Designing a minibinder against a DUF2635 domain-containing protein

The target is a DUF2635 domain-containing protein from Enterobacterales, or possibly one domain of it. The site under study combines loop residues with a helical patch bearing both hydrophobic and positively charged side chains.

Target sequence: MFVKPKDGLSVRDPVKGSPLPAEGAEVPNTIFWRRRLSDGDVSITEKPVTPLVATVKSTTEKNEGGTE

Starting binder, 93 residues long: SLMDRRDEREMLNIMRRAIREQREKFEMVLENARRYAGSDPRFIKHLADHIASMVLEYAIEHGASSSLLRFIDRRFKSMSPERVFRMVERLLN

Co-folded model of the target and the binder:
Amino acid sequence: MFVKPKDGLSVRDPVKGSPLPAEGAEVPNTIFWRRRLSDGDVSITEKPVTPLVATVKSTTEKNEGGTE
Amino acid sequence: SLMDRRDEREMLNIMRRAIREQREKFEMVLENARRYAGSDPRFIKHLADHIASMVLEYAIEHGASSSLLRFIDRRFKSMSPERVFRMVERLLN
Repeated sequence: MFVKPKDGLSVRDPVKGSPLPAEGAEVPNTIFWRRRLSDGDVSITEKPVTPLVATVKSTTEKNEGGTE
Repeated sequence: SLMDRRDEREMLNIMRRAIREQREKFEMVLENARRYAGSDPRFIKHLADHIASMVLEYAIEHGASSSLLRFIDRRFKSMSPERVFRMVERLLN
């Protein structure tokens, strides 16, 4: 899952000890990172987008391509 | 209570196995805890929570009951980060 720190907050990766970049990073969907979400230390955000990725979001909901 | 003592033993056995299989990860947490002691207290709390998370992930993977998982979670939340680190250090040695 892709997460970014709350503005003005330094959230460190517990393995590396380095802070998450402000634009976010891909992190494993572990209990640790889910707790950072529920505590409000990070938020789920979209990875910085390439044009090809923009169409993938419309297909992730089982509504892939069938109606239009 | 008798159930709490059994659950404590089961938690410790799970921790020993998790530490044995993921030794480097637990050692890195302890090294970071020593490095940032007194200088980044928020990260110290997060390191203790990372230990709890690794133990819970291992327990889930190995079929621990819901009641045992709740016990483990409450047990880690009841300990200071420093007590968590000392427990791991003892089990590494």

The binder meets the target's loop around Arg12 to Gly17 and its helix around Ile31 to Arg36, mostly through its own third helix. All structures and binding effects here are computed, not measured. Each design mutates the baseline, meaning the best binder so far, and is compared with it.

Which way does affinity move when binder arginine 42 changes to histidine?

Prediction: Downward, so arginine stays. Arg42, on the third helix, rests against target Leu9 and forms a salt bridge with target Asp41. The shorter, mostly neutral histidine keeps neither contact, which probably explains the loss.

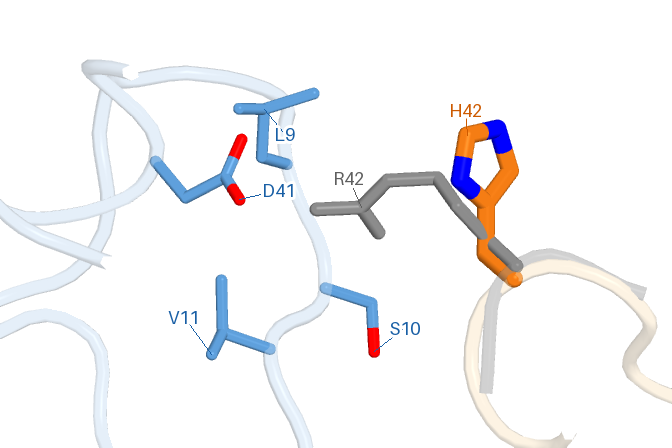
Arginine 42 (gray) to histidine (orange), with target Leu9, Ser10, Val11 and Asp41 in blue. The close-ups each come from a single predicted structure, whose polar contacts are dashed; the text goes by what most predictions agree on, which may be fewer bonds.

True or false: with isoleucine 60 to valine, the design binds less well than the baseline?

Prediction: True, and the mutation is dropped. Ile60, on the third helix, only grazes target Ile31, and the smaller valine makes no lasting contact. Even this marginal packing may be useful.

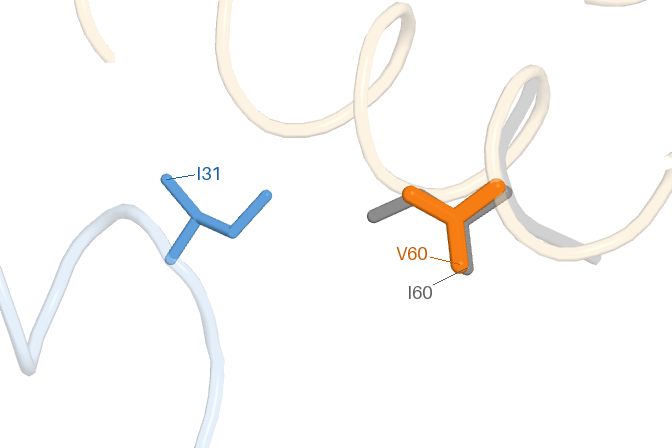
Isoleucine 60 to valine, beside target Ile31.

How does histidine 46 to glycine affect the thermodynamic favourability of binding?

Prediction: It falls sharply, so histidine stays. From the third helix, His46 lies against target Phe32 and Arg36 and hydrogen-bonds to target Asp41. The glycine design has no reliable bound arrangement. Glycine removes the side chain and may also loosen the helix.

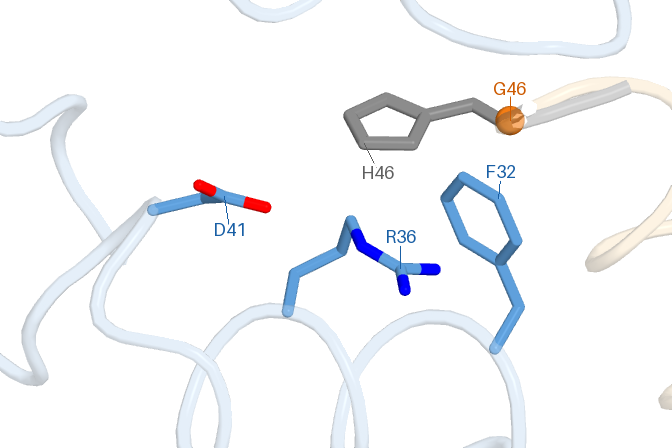
Histidine 46 to glycine, overlaid on the earlier pose with target Phe32, Arg36 and Asp41.

Where does affinity go with glutamate 27 to arginine?

Prediction: Upward, and this design becomes the baseline. Neither residue at this second-helix position touches the target consistently, so contacts do not explain the gain.

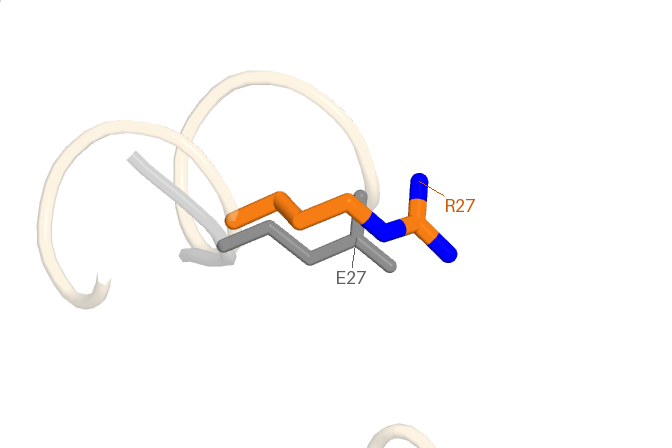
Glutamate 27 to arginine, with no target residue near enough to draw.

True or false: valine 55 to threonine weakens binding?

Prediction: True, by a wide margin, and valine remains. Val55, on the third helix, has no persistent target contact, yet the threonine design cannot be placed on the target with confidence. A polar hydroxyl might disturb the binder's own packing.

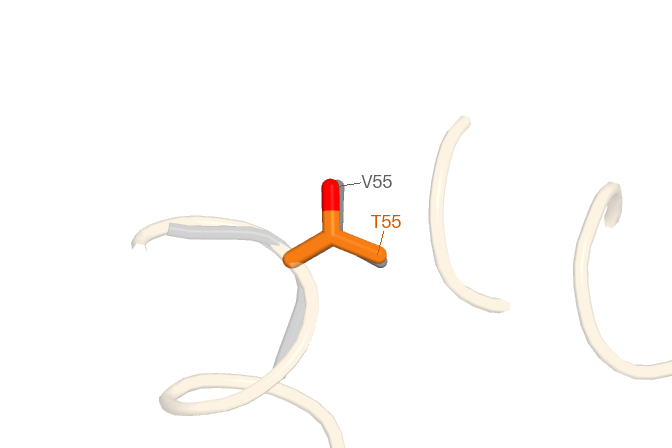
Valine 55 to threonine, overlaid on the earlier pose with no target residue in drawing range.

What does glutamate 57 to tryptophan do to the favourability of binding?

Prediction: It drops steeply, and the baseline stands. Glu57, on the third helix, sits against target Thr30 and Ile31 and hydrogen-bonds to the latter's backbone. With tryptophan the binding geometry is uncertain, perhaps because the bulky ring does not fit here.

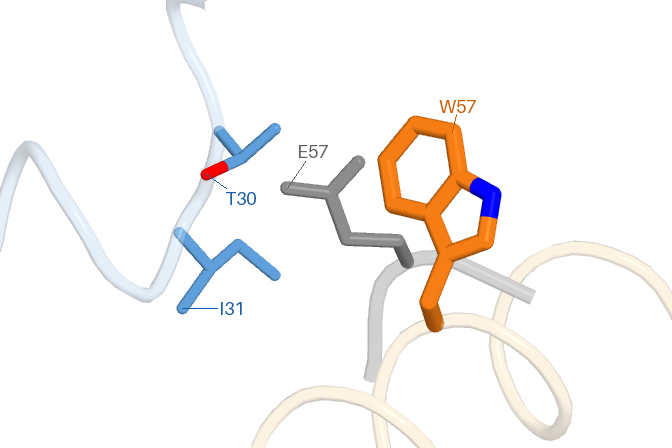
Glutamate 57 to tryptophan, beside target Thr30 and Ile31.

In which direction does phenylalanine 43 to tyrosine move affinity?

Prediction: Far downward, so phenylalanine is kept. Phe43, on the third helix, nestles against target Arg12, Asp13, Pro14 and Gly17. Tyrosine adds only a hydroxyl, but no dependable complex emerges, suggesting little tolerance for extra size or polarity.

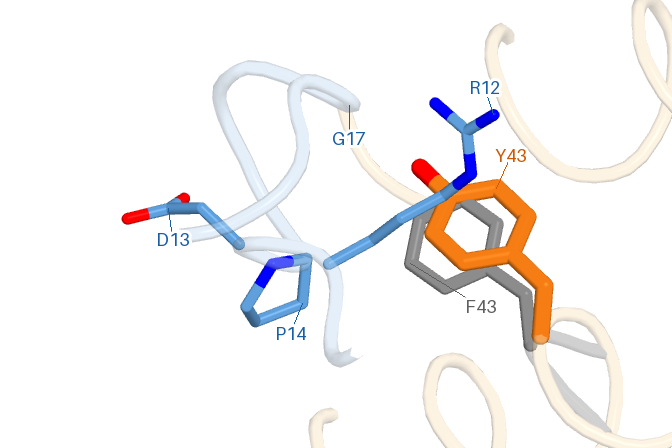
Phenylalanine 43 to tyrosine, overlaid on the earlier pose with target Arg12, Asp13, Pro14 and Gly17.

True or false: with isoleucine 60 to phenylalanine, the binder no longer holds the target as well?

Prediction: True, it binds far less well, and isoleucine stays. The light touch on target Ile31 gives way to an uncertain placement of the binder. Since valine also loses ground, this position seems to prefer isoleucine's size and shape.

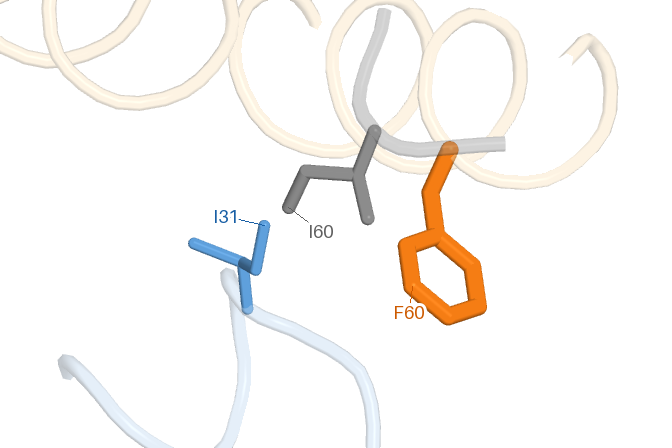
Isoleucine 60 to phenylalanine, beside target Ile31.

How is the favourability of binding affected by aspartate 40 to glutamate?

Prediction: It rises, and the mutation is carried forward. In the binder loop before the third helix, both acids form a salt bridge with target Arg12. Glutamate's extra reach may give the same pairing a better geometry.

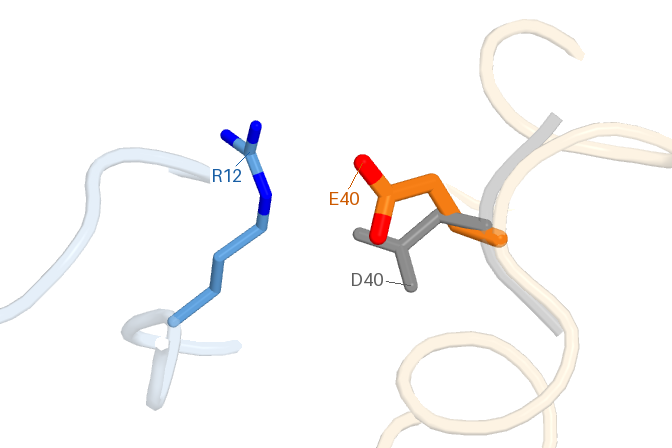
Aspartate 40 to glutamate, beside target Arg12.

Which way does affinity shift with arginine 42 to methionine?

Prediction: Downward, leaving the baseline unchanged. Methionine preserves the packing against target Leu9 but loses the salt bridge to target Asp41. Together with the histidine result, this suggests that the positive charge matters.

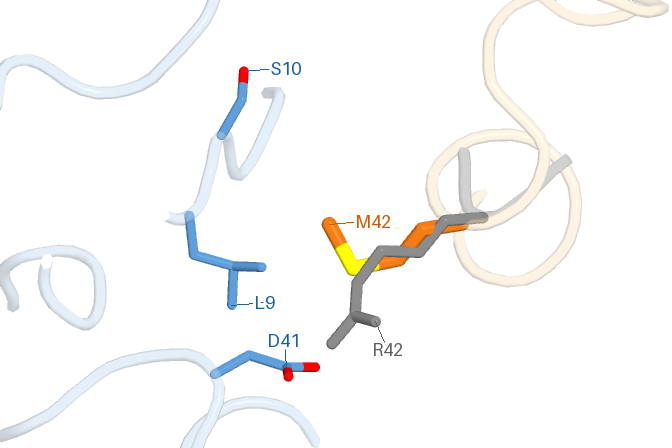
Arginine 42 to methionine, with target Leu9, Ser10 and Asp41.

True or false: aspartate 49 to leucine makes a weaker binder than the baseline?

Prediction: True, so aspartate remains. Asp49, on the third helix, forms salt bridges with target Arg35 and Arg36. Leucine trades these for hydrophobic contact with target Phe32, apparently too little compensation.

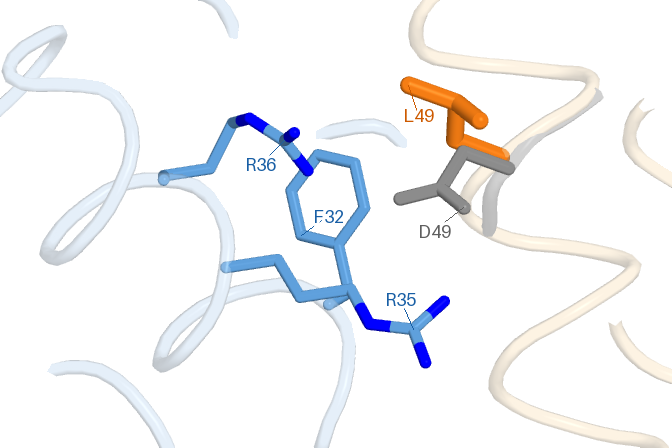
Aspartate 49 to leucine, with target Phe32, Arg35 and Arg36.

What happens to the favourability of binding with alanine 48 to lysine?

Prediction: It goes up, and Lys48 joins the baseline. This third-helix position has no sustained target contact before or after, so the interface offers no direct explanation.

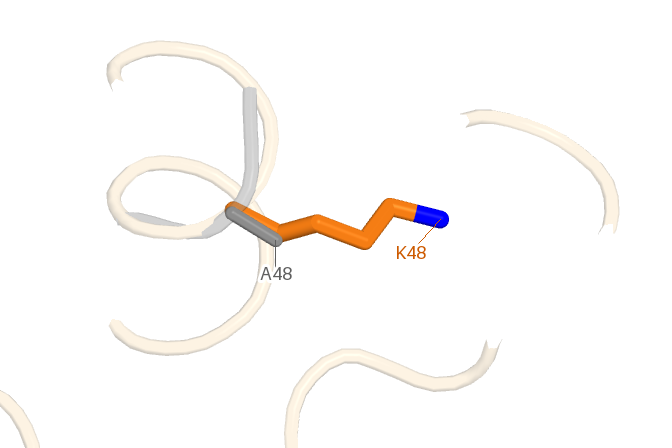
Alanine 48 to lysine, with no target residue close enough to show.

Where does phenylalanine 43 to arginine take affinity?

Prediction: Steeply downward, and the mutation is discarded. The ring that fits against the target loop around Pro14 is gone, and no trustworthy bound position is found. As with tyrosine, a longer, more polar side chain seems unwelcome, and target Arg12 may also repel this one.

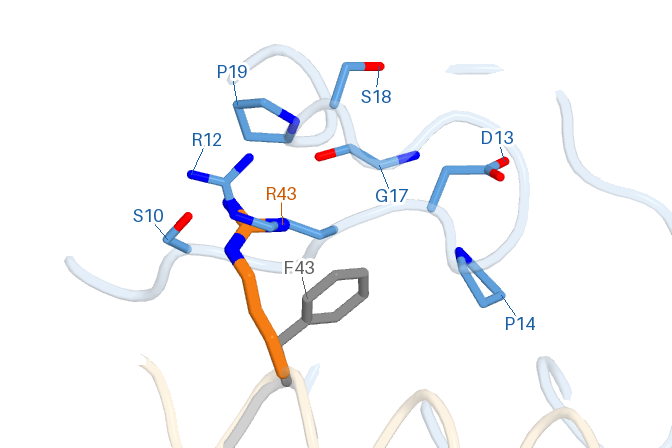
Phenylalanine 43 to arginine, overlaid on the earlier pose with target residues including Arg12, Asp13, Pro14 and Gly17.

True or false: with glutamate 57 to aspartate, binding falls below the baseline?

Prediction: False; it binds about as well, and the baseline keeps glutamate. Aspartate retains the packing with target Thr30 and Ile31 and the backbone hydrogen bond, which probably explains why it is tolerated where tryptophan is not.

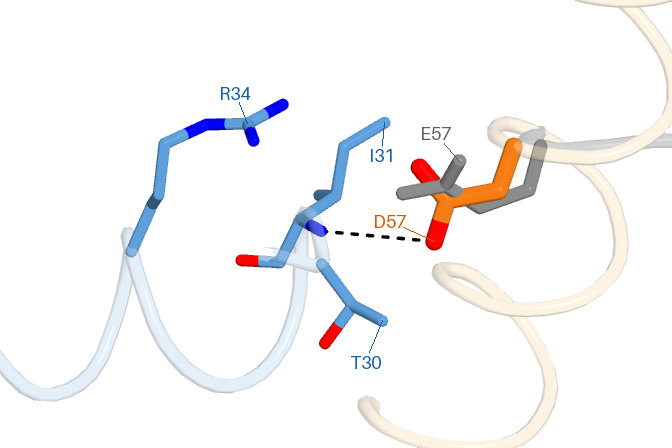
Glutamate 57 to aspartate, with target Thr30, Ile31 and Arg34.

How does the favourability of binding respond to histidine 50 to phenylalanine?

Prediction: It increases, giving a new baseline. His50, on the third helix, touches target Pro14 and Phe32. Phenylalanine keeps both and adds target Val15, which binder Lys25 now also touches. A nonpolar ring plausibly suits this hydrophobic patch better.

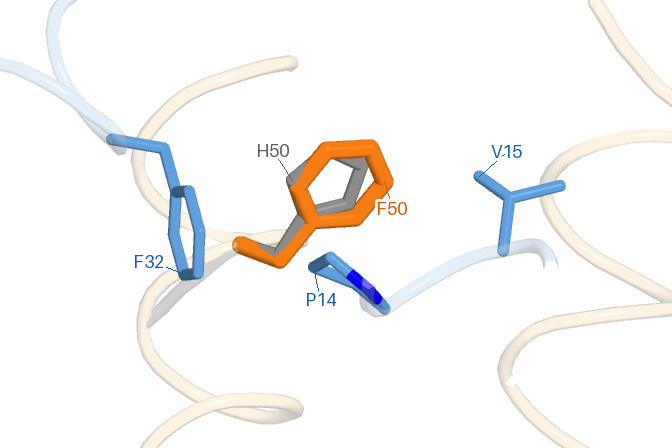
Histidine 50 to phenylalanine, with target Pro14, Val15 and Phe32.

Which direction does affinity take with histidine 46 to lysine?

Prediction: Far downward, so histidine is retained. Its packing with target Phe32 and Arg36 and its hydrogen bond to target Asp41 give way to a poorly defined complex. Given the glycine result too, the position seems to need a ring that can both pack and hydrogen-bond.

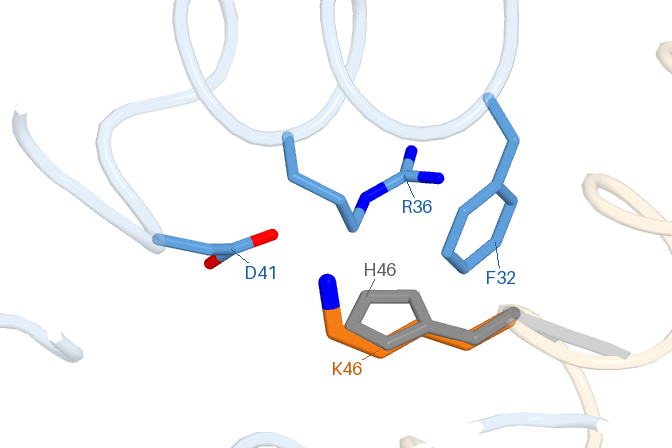
Histidine 46 to lysine, overlaid on the earlier pose with target Phe32, Arg36 and Asp41.

The best design overall combines glutamate 27 to arginine, aspartate 40 to glutamate, alanine 48 to lysine and histidine 50 to phenylalanine. It is predicted to bind far better than the start, with a confidently modelled interface.

Final sequence: SLMDRRDEREMLNIMRRAIREQREKFRMVLENARRYAGSEPRFIKHLKDFIASMVLEYAIEHGASSSLLRFIDRRFKSMSPERVFRMVERLLN

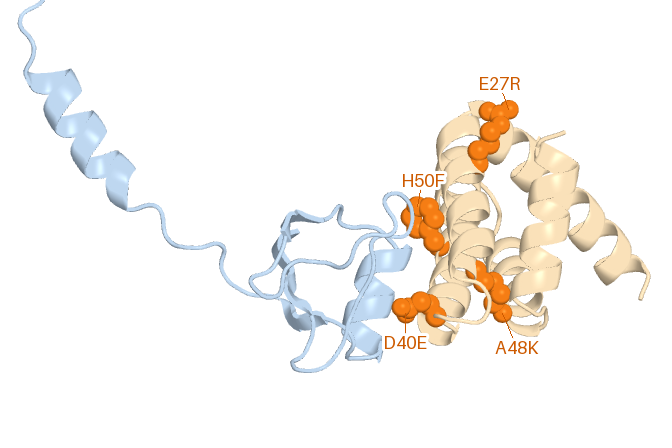
The whole final complex, with the target pale blue, the binder pale orange and the mutated side chains as orange spheres.

What does this target want from a binder? The predictions favor nonpolar rings at binder positions 43 and 50, around target Pro14, and histidine at binder position 46. They also favor complementary charges: binder Glu40 for target Arg12, binder Arg42 for target Asp41, and binder Asp49 for target Arg35 and Arg36. Near target Ile31, the binder does best with either acid at 57 and isoleucine at 60. Its Arg27, Lys48 and Val55 are preferred for reasons the contacts do not reveal.

The predictions argue against giving up those salt bridges, replacing the binder's His46, adding polarity at its positions 43 or 55, or putting large aromatic rings at 57 or 60.